An isoleucine on a target helix sat in the middle of this site, with aromatic side chains on one side and a cluster of arginines on the other. The target was a DUF4259 domain-containing protein from Corynebacterium, and the binder a helical minibinder of 76 residues. Every structure and binding outcome here came from prediction, not from measurement.

Target sequence: MGTWNYGPFDNDHALDAVRALADGSFKMDRFRFDCGELPLDSAQAEVVVALVAVMNGHLPSDEFEEALAFEFSFHDRIWLRRQVRALLTSRDSDLYEQWQEAGELDQWLAATRYATGVSRRARRRTAKATRKRARG

Starting binder: SEEARRYYRRRREELYRELRANGVSAATVAHMRAQADELGDDLDDGRDFVEMFEMYVRNPEKAAPIFESVFGPPPR

The predicted pose of the binder on its target:
């Protein structure tokens, strides 16, 4: 189980999740049930960030292109975005605290906000580069 | 776009009225409104809330447990 940088796909949990999206095997209902209440553990948090990054059109590489075809329900999309928002604002989150202790919190926050699009929504006056996944 | 965001906001207000007219409790509708207001005017959330509330209108037996799994029950 490794993490080698602060990007949304710079860890094994994220890559495993994206691979499961790409081959259609990811069990979103089971994942959400296993997470239960906040705070998420580090592995769960890394998966959530990766899922929302894919929802926002980001991939680790073109190898995972089929992950973009994975269909998230509207209630799962709301739940996932709420989890990311909680991760980015809660100092009690294990993952947030780990990056803070590593001295790379600002880098992790910026990379995560960019990849997931959550900071663009939270910052209603910042709106630029509004690239969304094609839906209509 | 700004037009889509304004549309979703107006649509949510229509849906709250429709839910009340269909017998959904004031507490449940207030809870729905509180959750949608908390997330603000983000376009992606706005669309997803509208879809969720439309599902609630069409099939409350299916939608209610889904809504509560994401947001919890109404406050007491």
């Amino acid at each position: 189980m490794g993490t080698w940088n602060y990007g949304p796909f710079d860890n094994d949990h994220a890559l495993d999740a994206v691979r499961a999206l790409a081959d259609g095997s990811f069990k979103m209902d089971r994942f959400r049930f296993d997470c239960g209440e906040l705070p998420l553990d580090s592995a769960q948090a890394e998966v959530v960030v990766a899922l929302v990054a894919v929802m926002n059109g980001h991939l680790p590489s073109d190898e995972f292109e089929e992950a973009l075809a994975f269909e998230f329900s509207f209630h799962d999309r709301i739940w996932l975005r709420r989890q990311v928002r909680a991760l980015l604002t809660s100092r009690d989150s294990d993952l947030y605290e780990q990056w803070q202790e590593a001295g790379e919190l600002d880098q992790w926050l910026a990379a995560t906000r960019y990849a997931t699009g959550v900071s663009r929504r939270a910052r209603r006056r910042t709106a630029k580069a509004t690239r969304k996944r094609a839906r209509g | 776009s700004e037009e889509a965001r304004r549309y979703y906001r107006r649509r949510r207000e229509e849906l709250y009225r429709e839910l009340r007219a269909n017998g959904v409790s004031a507490a449940t509708v207030a809870h729905m409104r509180a959750q949608a207001d908390e997330l603000g005017d983000d376009l992606d959330d706005g669309r997803d809330f509208v879809e969720m509330f439309e599902m609630y209108v069409r099939n409350p037996e299916k939608a209610a447990p889904i809504f509560e799994s994401v947001f919890g029950p109404p406050p007491r």

At the start, Asp48 on binder helix 3 lay against target Phe74 and the central Ile78, and formed salt bridges with target Arg77 and Arg81. Helix 2 reached target Arg82, while helix 4 covered target His75 and Trp79. Each round mutated the best design so far, called the parent sequence.

Round 1 predicted that, should R47E/E51Q/V70Y be made, recognition of the target would deteriorate. Binder Glu51 had paired with target Arg77, binder Val70 had rested on target Trp79, and binder Arg47 had no steady partner. The variant could not be placed reliably, so no single mutation could be blamed.

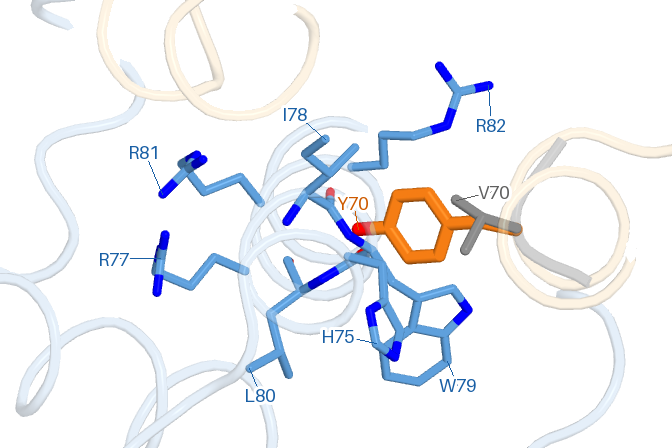
V70Y laid onto the earlier pose near target His75, Trp79 and Arg82, with the old side chain gray, the new one orange and target residues blue. Here and below, any dashes link polar atoms that lie close in one sampled model; the text goes by what most predictions agree on, which may be fewer bonds.

In round 2, the I66R variant gained predicted affinity and became the parent sequence. Arginine lay against target His75, as isoleucine had, but the pose shifted: binder Met52 moved from target Phe74 to Ile78, binder Met55 left Phe74, and binder Glu51 lost its salt bridge. These contacts did not readily explain the gain.

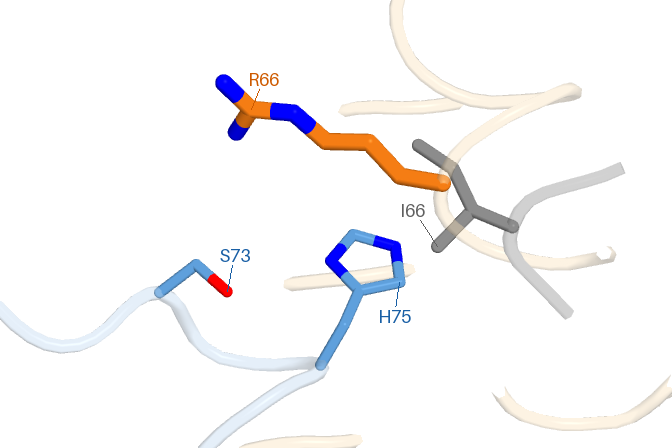
I66R beside target Ser73 and His75.

The V70L variant was built next and was modelled as a far weaker binder. On helix 4, valine had touched target Arg32, His75 and Trp79, with a backbone hydrogen bond to target Arg82. Leucine gave no dependable pose; as both are hydrophobic, shape was the likelier problem.

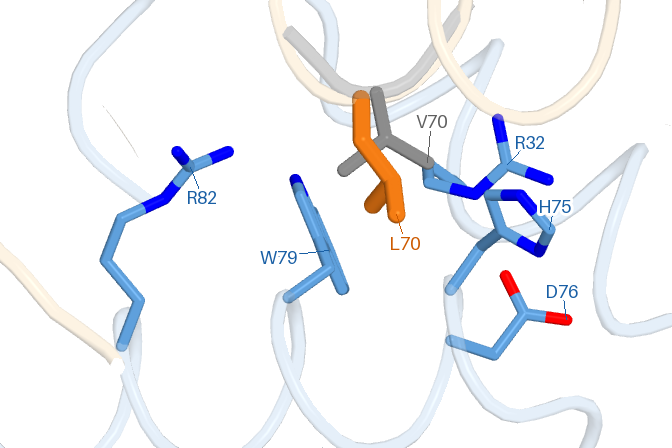
V70L laid onto the earlier pose among target Arg32, His75 and Trp79.

Due to A63S/F71N in round 4, the computed interaction was severely undermined, leaving no trustworthy complex. Binder Ala63 had only grazed target His75, whereas binder Phe71 had covered target Ile78 and Arg82. Trading that ring for a small polar amide was plausibly the larger cost, though it was not isolated.

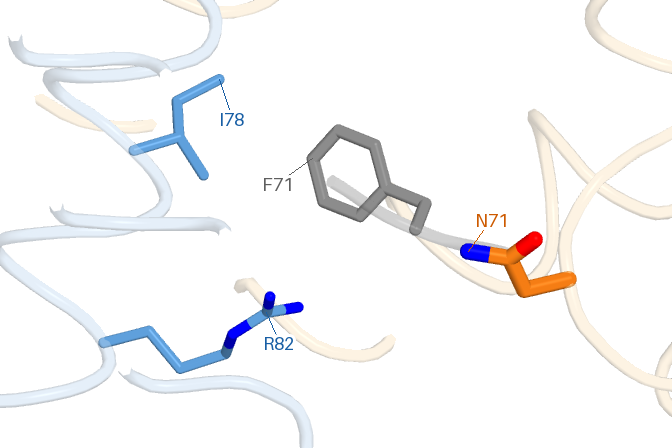
F71N laid onto the earlier pose beside target Ile78 and Arg82.

In predicted binding, V70Y/P74A made the round 5 binder superior to the parent sequence, and both mutations were kept. Tyrosine retained valine's contacts with target Arg32, His75 and Trp79 and added a hydrogen bond to target Asp76, as suited a ring with a polar tip. Binder Tyr56 gained a hydrogen bond to target His75, while binder Ser69 lost its own to target Arg32. Binder loop position 74 made no steady contact either way, though an indirect effect remained possible.

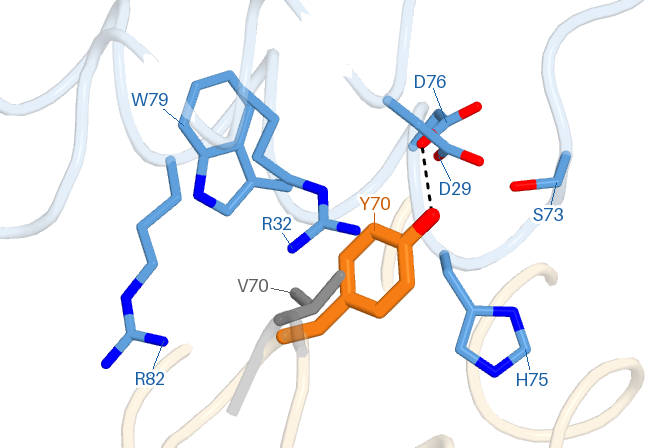
V70Y among target Arg32, His75, Asp76 and Trp79.

Should R5M/E38F/E51Y be made, round 6 predicted, recognition would deteriorate sharply. Of the binder residues replaced, only Glu51 had a steady contact at this stage, against target Phe74. The variant's placement was uncertain, and the cause stayed unresolved.

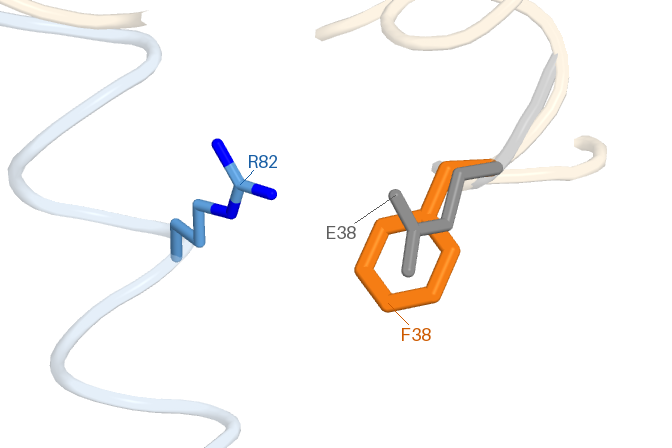
E38F laid onto the earlier pose near target Arg82.

The R66L/Y70V/A74P variant of round 7 lost predicted affinity. Binder Leu66 still met target His75, but valine at binder position 70 gave up target Arg32 and Asp76, and binder Tyr56 left His75. This largely reversed round 5, consistent with a useful role for the tyrosine's reach.

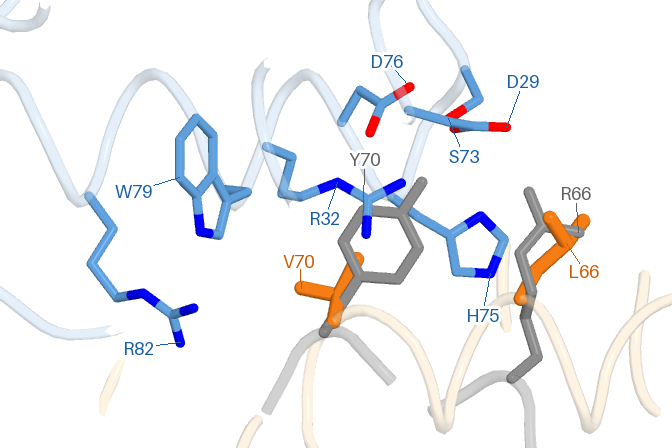
Y70V and R66L near target Arg32, His75, Asp76 and Trp79.

Round 8 built F71G from the parent sequence, and it was by far the weaker binder in prediction, with no credible pose. Glycine removed the ring that had rested on target Ile78. Since this mutation came alone, it suggested that hydrophobic cover there mattered, although glycine might also have loosened helix 4.

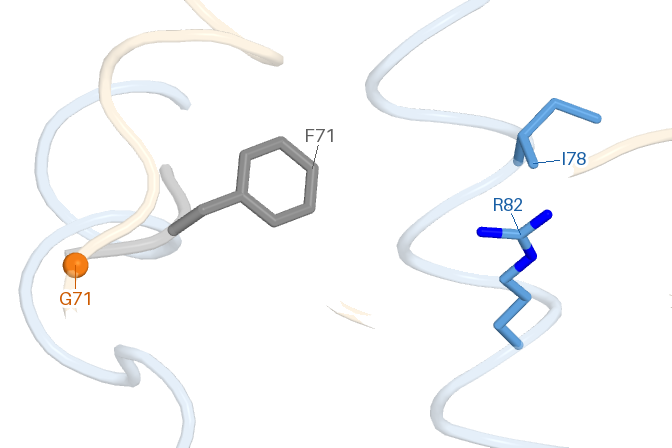
F71G beside target Ile78 and Arg82.

Due to E51D in round 9, the modelled interaction was badly undermined, and no reliable pose emerged. Binder Glu51, on helix 3, had leaned on target Phe74. Aspartate kept the charge but was a methylene shorter, so lost reach or its poorer fit in helices may have been responsible.

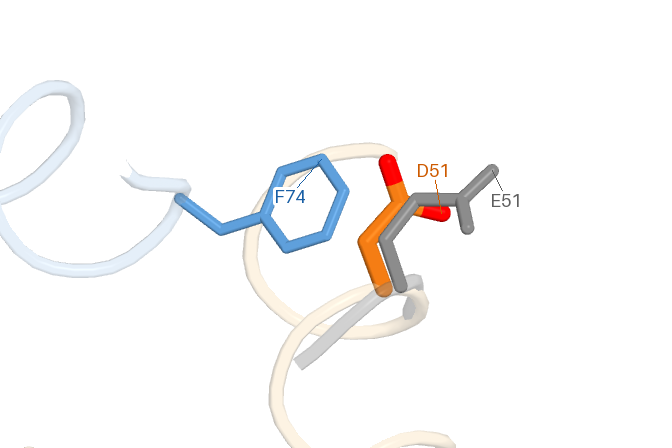
E51D laid onto the earlier pose beside target Phe74.

In terms of expected binding, L19M/L39E left the round 10 binder far inferior to the parent sequence. Binder Leu39 had touched target Arg82, while binder Leu19, on helix 1, had no steady target contact. Without a dependable complex, an interface effect could not be told from a disturbance of the binder's own fold.

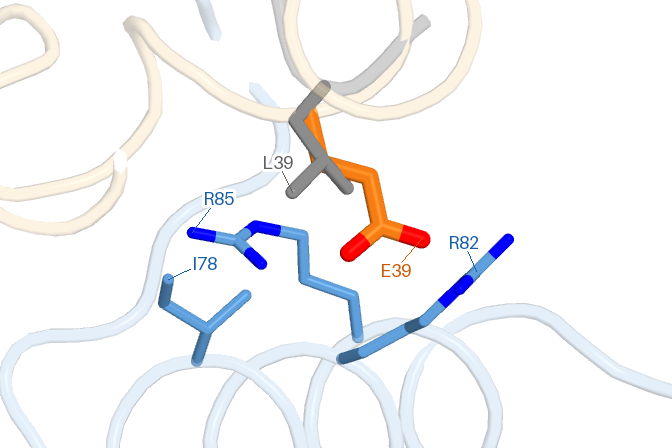
L39E laid onto the earlier pose near target Ile78, Arg82 and Arg85.

Were D48K/R66L made, round 11 predicted, recognition would fall steeply. Binder Asp48 had bridged target Arg77 and Arg81, so lysine would have put a positive charge between them. No pose was firm enough to confirm repulsion, but it seemed the likelier cause, since binder Leu66 had kept contact with target His75 in round 7.

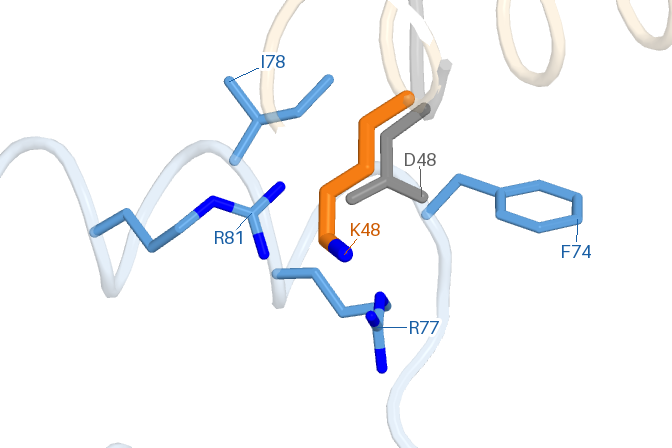
D48K laid onto the earlier pose among target Phe74, Arg77, Ile78 and Arg81.

In round 12, the L39E/M55Y/P65S variant gained computed affinity and became the parent sequence. Binder Glu39 kept leucine's packing against target Arg82 and added salt bridges to it and to target Arg85. Binder Tyr55 reached target Phe74, which methionine no longer touched; binder Met52 also returned there, and binder Glu51 regained target Arg77. Binder position 65 stayed off the interface. An acid suited this basic patch, but round 10 suggested that the effect of L39E depended on its companions.

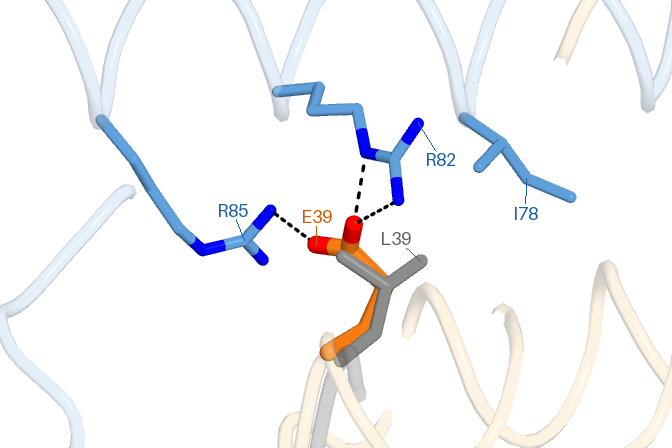
L39E beside target Ile78, Arg82 and Arg85.

The D48P/Y70R variant, built in round 13, was predicted to be much the weaker binder and could not be placed with confidence. Proline removed the acid facing target Arg77 and Arg81 and may have distorted helix 3. Arginine replaced the tyrosine bonded to target Asp76, near the positively charged target Arg32. Either mutation could have been costly.

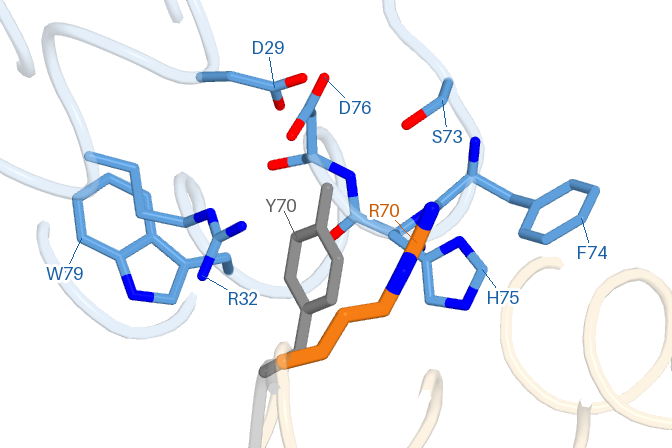
Y70R laid onto the earlier pose among target Arg32, His75, Asp76 and Trp79.

Due to E39Q/D44E/Y70L in round 14, the predicted interaction was greatly weakened, and the pose shifted. Binder Gln39 offered target Arg82 only a hydrogen bond in place of the salt bridges. Binder Glu44 merely brushed target Arg81, which aspartate had held through packing and a backbone hydrogen bond. Binder Leu70 kept target His75 and Trp79 but lost Arg32 and Asp76. New contacts from binder Asp45 and Ser69 apparently did not compensate.

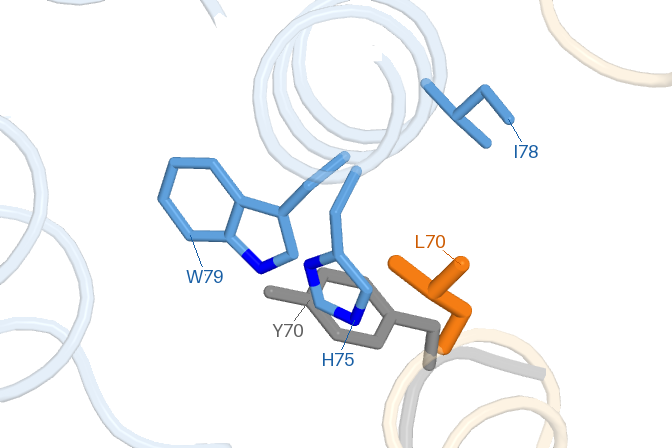
Y70L near target His75, Ile78 and Trp79, with the old binder laid onto the new pose.

For predicted binding, E39D/D42E/D44I made the round 15 binder inferior to the parent sequence. In a shifted pose, binder positions 39 and 42 both lost their salt bridges to target Arg85, although the shorter Asp39 still paired with target Arg82. Binder Ile44 touched target Arg81 without the former backbone hydrogen bond. Poorer pairing with the arginines was a reasonable explanation.

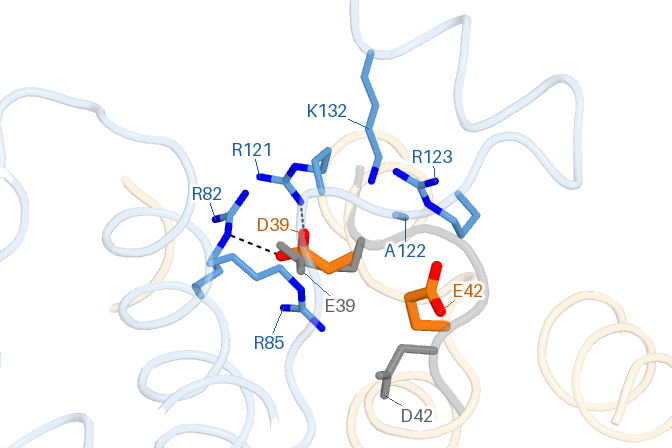
E39D and D42E near target Arg82, Arg85 and Arg123, with the old binder laid onto the new pose.

Should Q35F/F49I be made, round 16 predicted, recognition would improve, and both mutations were carried forward. On helix 2, glutamine's hydrogen bond to target Arg82 gave way to a ring lying against target Ile78 and Arg82. The smaller binder Ile49 still touched Ile78, perhaps leaving room for that ring, and binder Phe71 exchanged target Arg82 for Trp79. Better hydrophobic cover seemed to outweigh the lost salt bridge of binder Asp42 and hydrogen bond of binder Tyr70.

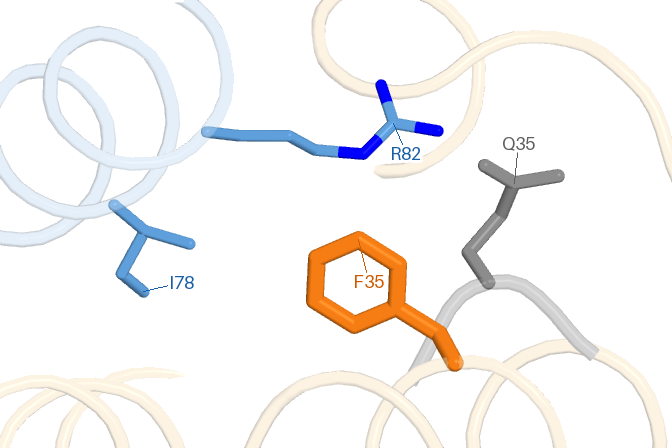
Q35F beside target Ile78 and Arg82.

The S69D/F71Y variant of round 17 lost modelled affinity. Binder Asp69 added a salt bridge to target Arg32, and binder Tyr71 kept the ring's packing while bonding to the backbone of target His75. Binder Tyr56 lost its packing on His75, but the contacts overall did not explain the decline.

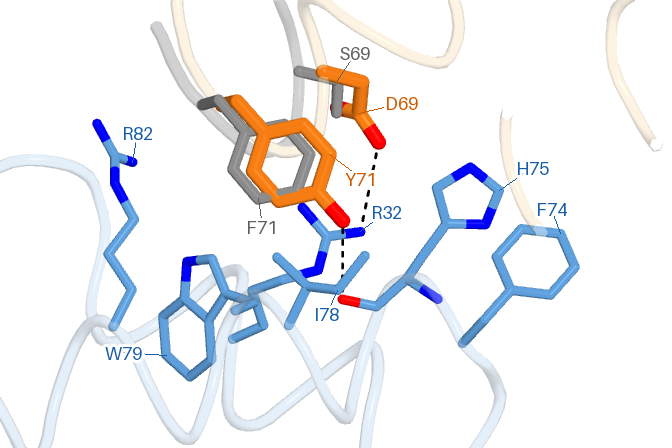
F71Y and S69D among target Arg32, His75, Ile78 and Trp79.

Round 18 built E39Y/E51Q, predicted to bind about as strongly as the parent sequence, which was retained. Binder Tyr39 replaced the salt bridges to target Arg82 and Arg85 with packing and a hydrogen bond to Arg82. Binder Gln51 traded a salt bridge for a hydrogen bond to target Arg77 and touched target Phe74. Binder Asp42 regained target Arg85, possibly offsetting the lost charges.

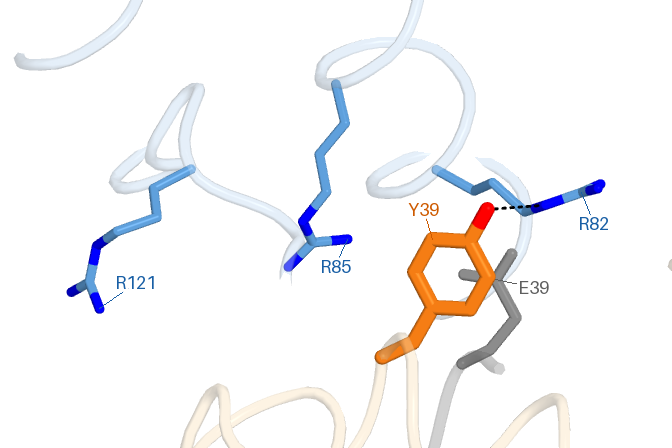
E39Y near target Arg82, Arg85 and Arg121.

The best design overall came from round 16 and carried Q35F/L39E/F49I/M55Y/P65S/I66R/V70Y/P74A. It was predicted to bind far better than the start, with a confidently modelled interface.

Final binder: SEEARRYYRRRREELYRELRANGVSAATVAHMRAFADEEGDDLDDGRDIVEMFEYYVRNPEKAASRFESYFGPAPR

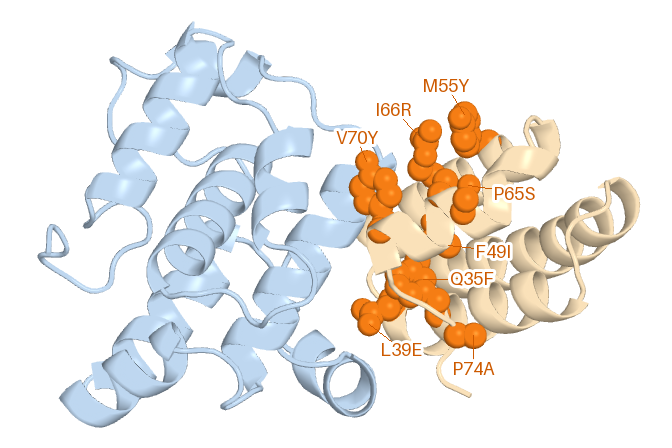
The whole final complex, with the target pale blue, the binder pale orange and side chains that differ from the start as orange spheres.

The predictions favored a binder that covered target Ile78 with hydrophobic side chains, here Phe35, Ile49, Met52 and Phe71, and met target Arg77, Arg81, Arg82 and Arg85 with acids, here Glu39, Asp45, Asp48 and Glu51. At binder positions 39 and 51, reach and hydrogen bonding may have mattered more than charge, since tyrosine and glutamine were tolerated together. Along the aromatic edge, the favored design set binder Tyr55 on target Phe74 and binder Tyr56, Arg66 and Tyr70 around target His75. The clearest things to avoid in the binder, each tested alone, were aspartate at 51, leucine at 70 and glycine at 71. Replacing binder Asp48, or putting a more polar residue at 71, was also disfavored, though only ever tested alongside other mutations.